The target is a putative addiction module antidote protein from Bifidobacteriaceae, or possibly one domain of it.

Target sequence: MVKTREFDIQNYLTDPESIIYFLNAALEANDAHFFTQALGEVAKSEGMTKLAQRSGIPRESLYQILSGKGNPRLDTLMRVLDNLGFSLSLRPLEENEEETSKDHKNKEGIVYKEPAYA

The site combines a helical surface with strands near both ends of the target chain. The starting design, a 72-residue minibinder, lays its sheet across the helices and pairs its first and fourth strands with the target's strands.

Starting binder: SEVIEKVRKIFEENPEPFFKVLILSDGTEIILIRANNGRKVIQVTKGGTVYRISSSDLEKALEKLEKILEEN

This is the structural model for those sequences.
């Protein structure tokens, strides 16, 4: 019998691998506001005051920017990521590949696989 | 399965955007996401592999999740 336990996100975001897995999962939704909210959770786990000091962005501004309600400039977002120890990279979306089936439901449930560690 | 039903219940009970983490007794980690745009992401870390499911259709996502959980 497999038992499950819900985990507060802050207790999950304890090491670089977990943080990267979480951020990449959030990016997969292709939703900018959702991603800034997810990045806000990472910023909280690393220390919002510490991030503010290192980035030169006031703590209150960081909170607003990373709440999912803000619309940060790209340079601001990249500065936050840099001070968290991350950089952006790209991979192709599969949207240009057509399925051989005309059943639109076959386009759902795309599974991406990668090794669990760097 | 019990895990599939729990995940279904989480998505059905949380219509607003969310992220949640489930840890299974065998050490499998599952991240559950409902984004603002309605997409659902289920990410499973199991056996040294990360699987990431993205879908607008919950039942399709659960179908893929079930297959991943059944792998050895």
């Amino acid at each position: 019998m497999v038992k499950t336990r819900e985990f507060d996100i802050q207790n999950y975001l304890t090491d670089p691998e977990s943080i990267i897995y979480f951020l990449n999962a959030a990016l997969e939704a292709n939703d900018a506001h959702f991603f800034t909210q997810a990045l806000g959770e990472v910023a909280k786990s690393e220390g919002m005051t510490k991030l503010a000091q290192r980035s030169g962005i006031p703590r209150e501004s960081l909170y607003q920017i990373l709440s999912g309600k803000g619309n940060p400039r790209l340079d601001t977002l990249m500065r936050v990521l840099d001070n968290l120890g991350f950089s952006l990279s790209l991979r192709p979306l599969e949207e240009n590949e057509e399925e051989t089936s005309k059943d639109h439901k076959n386009k759902e449930g795309i599974v991406y696989k990668e090794p669990a560690y760097a | 399965s019990e895990v599939i039903e729990k995940v279904r219940k989480i998505f059905e009970e949380n219509p607003e955007p969310f992220f949640k983490v489930l840890i299974l007794s065998d050490g499998t980690e599952i991240i559950l996401i409902r984004a603002n745009n309605g997409r659902k992401v289920i990410q499973v870390t199991k056996g040294g592999t990360v699987y990431r499911i993205s879908s607008s259709d919950l039942e399709k996502a659960l179908e893929k999740l079930e297959k991943i959980l059944e792998e050895n």

Structure-based predictions, rather than experiments, supply every contact and binding effect described here. Each mutant is built from and compared with the current lead, initially the starting design. Substitutions are always in the binder.

## Mutant 1: positions 35, 43 and 52

This mutant combines alanine 35 to methionine, glutamine 43 to isoleucine and arginine 52 to valine, and is predicted to bind more loosely than the current lead. Val52 gives up arginine's salt bridge to target Glu114 and backbone hydrogen bond to target Tyr112. Ile43 cannot hydrogen-bond to the target's Tyr21 backbone, and Met35 trades target Asp31 for His33. The whole pose shifts, so blame is hard to assign.

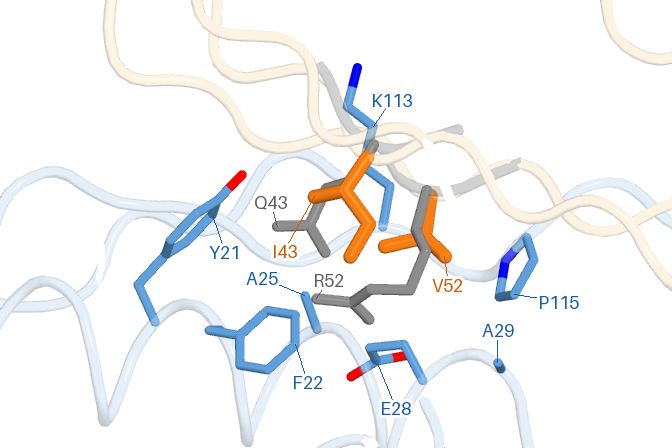
Arginine 52 to valine and glutamine 43 to isoleucine near target Tyr21, Ala25 and Glu28, with the old binder laid onto the new pose (old side chains gray, new orange, target blue). Only one of the repeated predictions is pictured each time, with dashes for its possible hydrogen bonds; the text counts only contacts that most of the models share.

## Mutant 2: positions 35, 39, 45 and 57

For alanine 35 to arginine, arginine 39 to valine, threonine 45 to phenylalanine and aspartate 57 to histidine, the predicted verdict is sharply reduced binding. No reliable complex emerges. In the lead, Ala35 sits against target Asp31 and Phe34, and Arg39 against target Ala29, while the other two only graze the target. Crowding at position 35 is one possible cause.

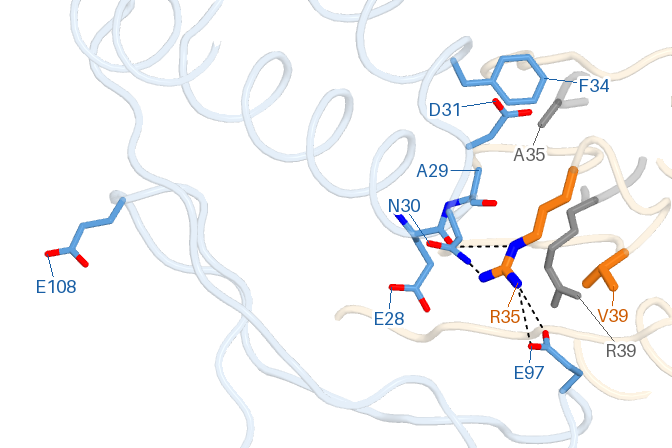
Alanine 35 to arginine and arginine 39 to valine, with target Ala29, Asp31 and Phe34.

## Mutant 3: positions 36, 45 and 49

Together, asparagine 36 to threonine, threonine 45 to isoleucine and threonine 49 to tryptophan leave a stronger predicted binder. Trp49 extends its position's reach from target Lys113 to Glu114 and Pro115, and Ile45 settles against target Tyr21. Thr36 keeps only the backbone hydrogen bond to target Asp31, while binder Arg52 gains a salt bridge to target Glu28. Added nonpolar contact plausibly helps, though no substitution is isolated. All three enter the current lead.

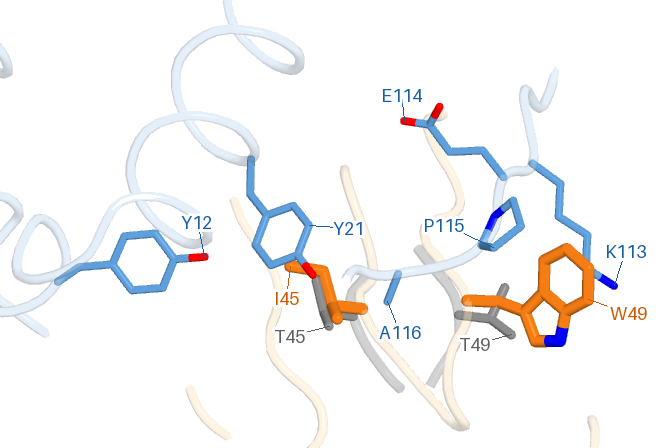
Threonine 49 to tryptophan and threonine 45 to isoleucine, with target Tyr21, Lys113, Glu114 and Pro115.

## Mutant 4: positions 31, 37, 39 and 54

Introduce isoleucine 31 to tryptophan, asparagine 37 to tryptophan, arginine 39 to tyrosine and serine 54 to tyrosine, and you get a steep decline in predicted binding. The binder cannot be placed with confidence. The rings replace side chains that touched target Tyr12 and Phe22 (Ile31), hydrogen-bonded to the target's Ala29 and Asn30 backbone (Asn37), paired with target Glu108 (Arg39) and rested against target Glu28 (Ser54). So much bulk may not fit.

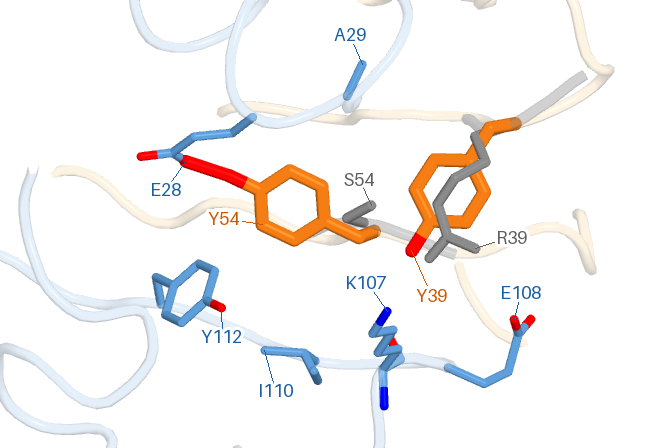
Serine 54 to tyrosine and arginine 39 to tyrosine, with target Glu28, Ala29 and Glu108.

## Mutant 5: positions 19, 24, 33 and 50

Given phenylalanine 19 to glutamate, leucine 24 to isoleucine, isoleucine 33 to proline and valine 50 to isoleucine, the binder is expected to bind far less strongly. There is no dependable model to inspect. Proline probably disrupts the strand where Ile33 covered target Ala25, Ala26 and Phe34, and Glu19 brings charge to a largely hydrophobic patch beside target Glu41. The other changes look milder.

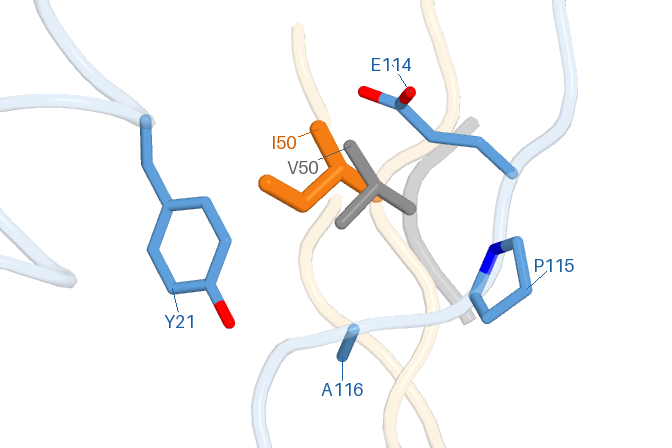
Valine 50 to isoleucine, laid onto the earlier design's pose, with target Tyr21, Glu114 and Ala116.

## Mutant 6: positions 20, 22 and 29

Introduced into the current lead, lysine 20 to methionine, leucine 22 to glutamine and glutamate 29 to tryptophan produce a predicted loss in binding. Met20 meets target Glu6, Gln22 hydrogen-bonds to target Thr4, and Trp29 lies against target Phe7 and Tyr12. However, Glu29's hydrogen bond to that tyrosine disappears, as does binder Ile23's contact with target Phe7. These losses may outweigh the additions.

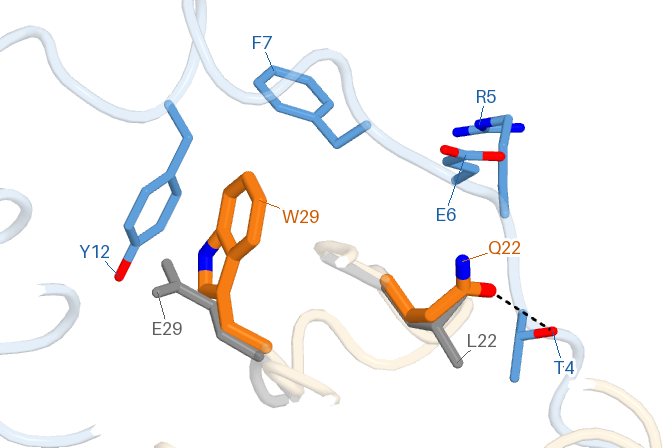
Leucine 22 to glutamine and glutamate 29 to tryptophan, with target Thr4, Glu6, Phe7 and Tyr12.

## Mutant 7: positions 10, 35, 52 and 64

Here we evaluate isoleucine 10 to arginine, alanine 35 to leucine, arginine 52 to leucine and lysine 64 to methionine, and the modelled result is a much looser binder. Arg10 gains a salt bridge to target Glu6, but Leu52 forfeits those to target Glu28 and Glu114. Leu35 leaves target Asp31, and Met64 moves from target Val111 to Gly109. As in mutant 1, positions 35 and 52 change together, so either could be responsible.

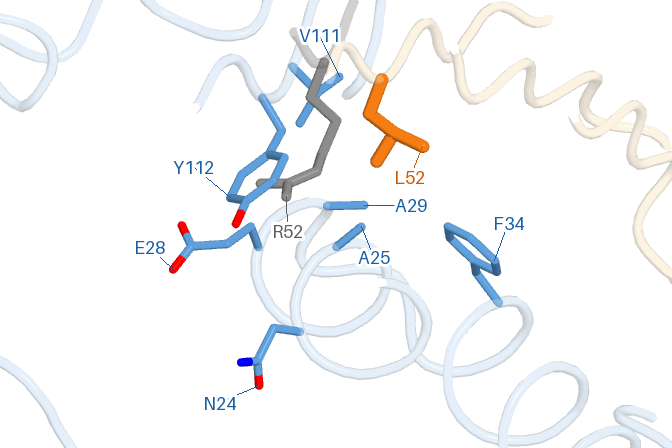
Arginine 52 to leucine, with target Glu28, Ala29, Phe34 and Tyr112.

## Mutant 8: position 43

The predicted verdict on glutamine 43 to alanine is improved binding. Alanine loses the hydrogen bond to the target's Tyr21 backbone and only brushes target Ala25, while binder Glu29 adds contact with target Tyr12. The contacts do not readily explain the gain; perhaps a small side chain lets the sheet sit more comfortably on the helix. Ala43 joins the current lead.

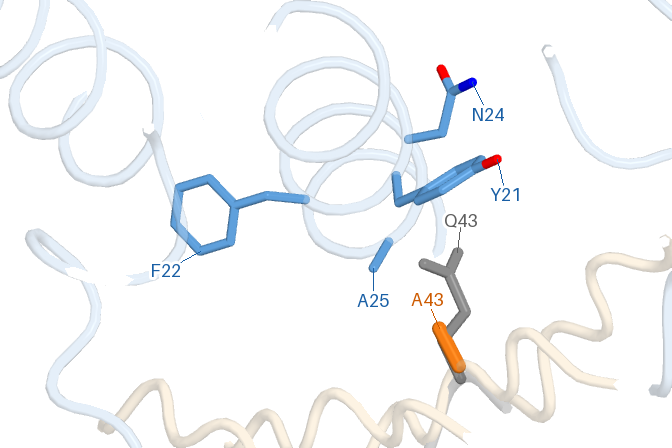
Glutamine 43 to alanine, with target Tyr21 and Ala25.

## Mutant 9: positions 4, 19, 40 and 71

Isoleucine 4 to valine, phenylalanine 19 to serine, lysine 40 to leucine and glutamate 71 to leucine leave the binder stronger in prediction. Ser19 touches target Ile9 and Phe22, relinquishing the ring's contacts with target Phe34, Gln37, Ala38 and Glu41. Binder Ile33 now reaches target Phe22. The other new residues make no lasting contact, so the source of the gain is unclear. All four are carried forward.

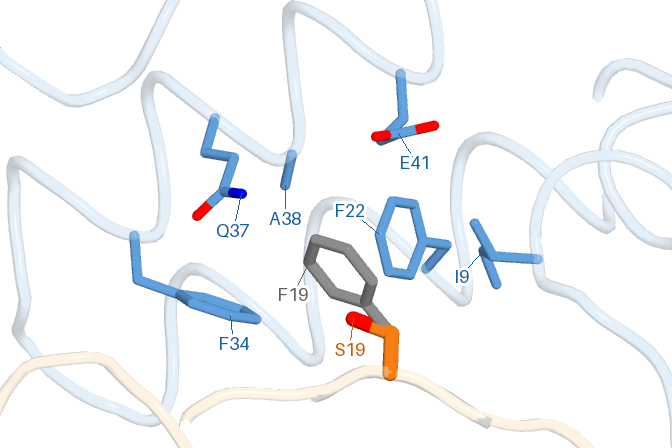
Phenylalanine 19 to serine, with target Ile9, Phe22, Phe34 and Glu41.

## Mutant 10: positions 19, 21, 23 and 56

Make serine 19 to aspartate, valine 21 to tyrosine, isoleucine 23 to glutamine and serine 56 to lysine, and predicted binding falls steeply. Asp19 places negative charge near target Glu41, which probably repels it. Gln23 keeps its backbone pairing with target Arg5 but loses isoleucine's hydrophobic contact with target Phe7. Tyr21 picks up that ring, apparently without compensating, and Lys56 stays clear of the target.

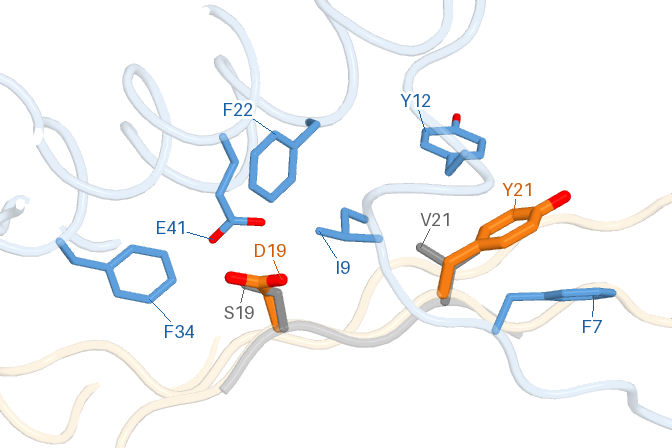
Valine 21 to tyrosine and serine 19 to aspartate, with target Phe7, Tyr12, Phe22 and Glu41.

## Mutant 11: position 49

With tryptophan 49 to tyrosine, the binder is predicted to bind about as strongly. Tyrosine still lies against target Lys113 and Pro115, though no longer Glu114. Either aromatic ring seems adequate here, and the lead keeps tryptophan.

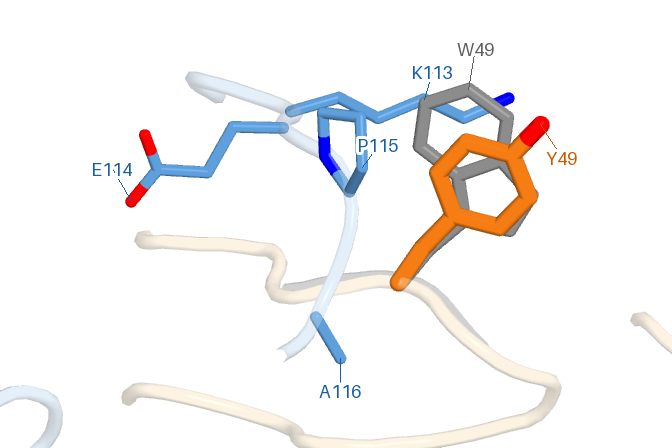
Tryptophan 49 to tyrosine, with target Lys113, Glu114 and Pro115.

## Mutant 12: positions 22, 23, 56 and 64

In the current lead, leucine 22 to tyrosine, isoleucine 23 to valine, serine 56 to glutamine and lysine 64 to isoleucine produce a loss in computed binding. Tyr22 spreads from target Glu6 onto Thr4 and Arg5, while binder Lys6 loses target Thr4 and its salt bridge to Glu6. The ring may be displacing the lysine. Val23 preserves isoleucine's contacts, Gln56 skims target Glu108, and Ile64 adds target Val111.

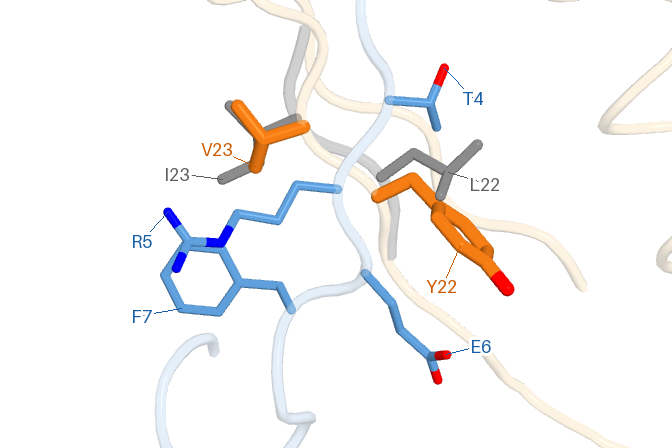
Isoleucine 23 to valine and leucine 22 to tyrosine, with target Thr4, Arg5, Glu6 and Phe7.

## Mutant 13: position 10

Now isoleucine 10 to tyrosine is evaluated, and the result is predicted to bind about as tightly as the current lead. Tyrosine hydrogen-bonds to target Glu6, which isoleucine hardly reached, but binder Lys20 switches its salt bridge from target Glu6 to Asp8. The exchange seems to bring no net benefit, and Ile10 stays.

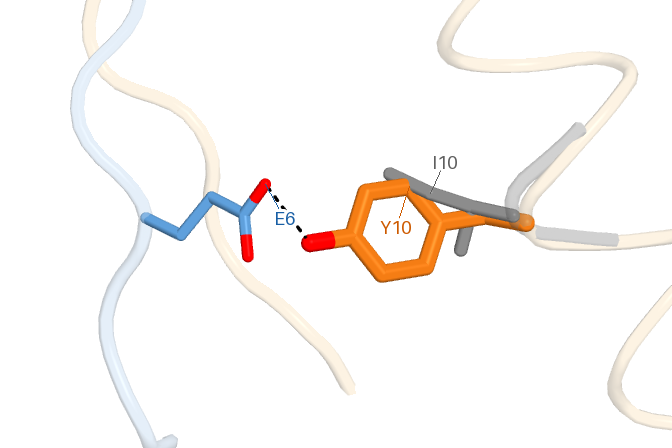
Isoleucine 10 to tyrosine, with target Glu6.

## Mutant 14: position 31

For isoleucine 31 to proline, the computed verdict is greatly reduced binding. Isoleucine nestles among target Tyr12, Tyr21 and Phe22, whereas proline reaches only Tyr12. Binder Lys6 also loses target Thr4 and Glu6. Proline lacks a backbone amide hydrogen, so it probably disturbs the sheet as well as underfilling this aromatic cluster.

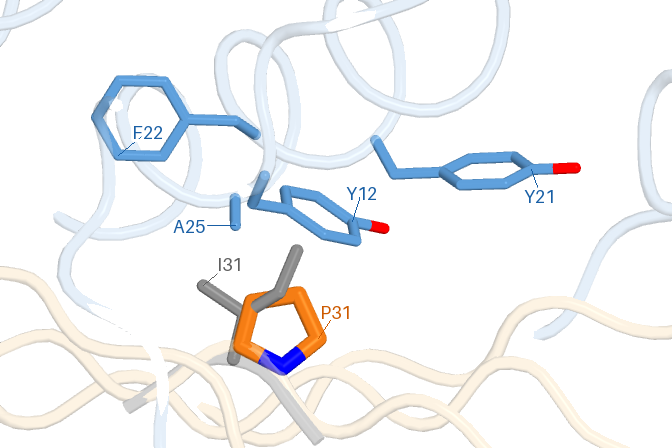
Isoleucine 31 to proline, with target Tyr12, Tyr21 and Phe22.

## Mutant 15: positions 29, 41, 43 and 71

Glutamate 29 to aspartate, valine 41 to glutamate, alanine 43 to phenylalanine and leucine 71 to tyrosine leave a far weaker predicted binder. No trustworthy arrangement is found. Val41 rested against target Ala25, Glu28 and Ala29, an unpromising place for negative charge. Phe43 may crowd target Ala25, and the shorter Asp29 may miss target Tyr12.

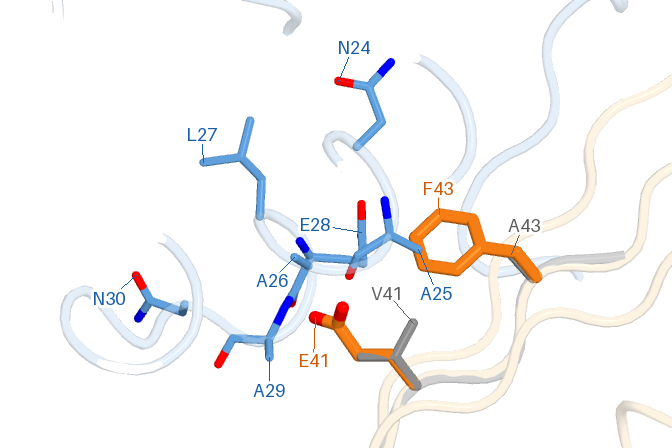
Valine 41 to glutamate and alanine 43 to phenylalanine, laid onto the earlier design's pose, with target Ala25, Glu28 and Ala29.

## Mutant 16: position 35

Introduce alanine 35 to arginine alone, and you get a large drop in predicted binding. The complex can no longer be modelled convincingly. Although target Asp31 offers an opposite charge, the space beside it and target Phe34 appears too tight for arginine. That fits the poorer predictions with methionine and leucine here, and could suffice to explain mutant 2.

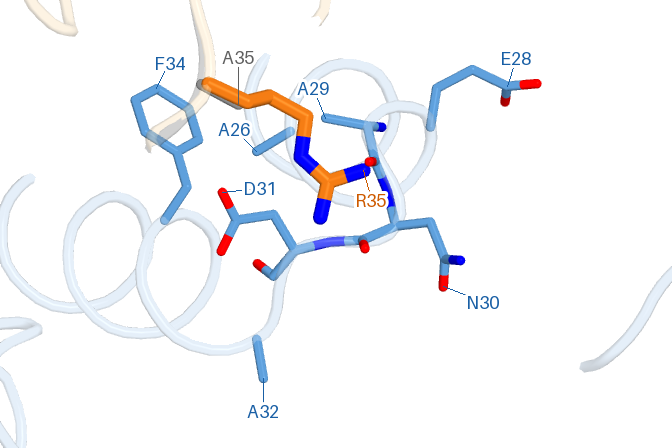
Alanine 35 to arginine, laid onto the earlier design's pose, with target Asp31 and Phe34.

## Mutant 17: positions 21, 24, 51 and 52

If the binder receives valine 21 to isoleucine, leucine 24 to isoleucine, tyrosine 51 to histidine and arginine 52 to leucine, it is expected to bind less strongly. Leu52 again lacks the salt bridges to target Glu28 and Glu114, and its backbone pairing moves from target Tyr112 to Ile110. His51 slides from target Lys113 to Val111, and binder Gly48 releases target Ala116, suggesting that the strand slips. Ile21 adds target Phe7, but Ile24 loosens from target Val2 and Thr4.

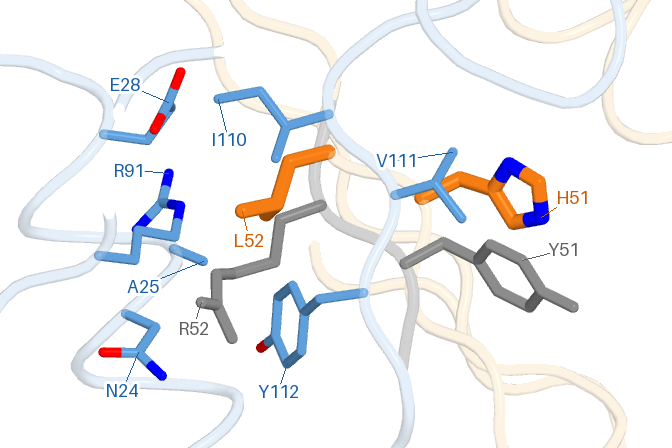
Arginine 52 to leucine and tyrosine 51 to histidine, with target Glu28, Ile110, Val111 and Tyr112.

## What this target wants

The best design is mutant 9, which also carries the substitutions of mutants 3 and 8. It is predicted to bind far better than the start, with a confidently modelled interface.

Final binder: SEVVEKVRKIFEENPEPFSKVLILSDGTEIILIRATNGRLVIAVIKGGWVYRISSSDLEKALEKLEKILELN

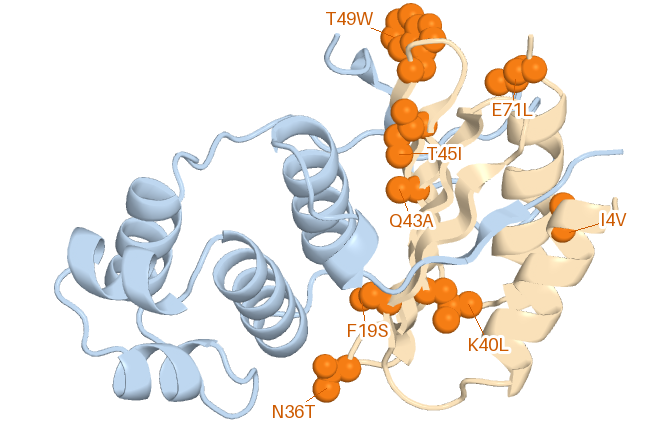
The whole final complex, with the target pale blue, the binder pale orange and side chains that differ from the start as orange spheres.

The predictions favor backbone pairing at both edges of the binder's sheet: positions 21, 23 and 25 with target Phe7, Arg5 and Lys3, and positions 48, 50 and 52 with target Ala116, Glu114 and Tyr112. Between them, they favor branched hydrophobic side chains at binder positions 31, 33, 41 and 45, covering the target's aromatic rings and helical alanines. Alanine suits positions 35 and 43, serine is acceptable at 19, and tryptophan or tyrosine serves at 49.

The favored polar contacts are binder Arg52 with target Glu28 and Glu114, binder Lys6 with target Glu6, binder Glu29 with target Tyr12, and binder Asn37 with the target's loop around Asn30, though none is tested alone.

The predictions argue most directly against proline at binder position 31 and arginine at 35. Combined mutants also caution against acidic residues at 19 or 41, bulk at 35 or 43, and replacing Arg52 with a hydrophobic residue.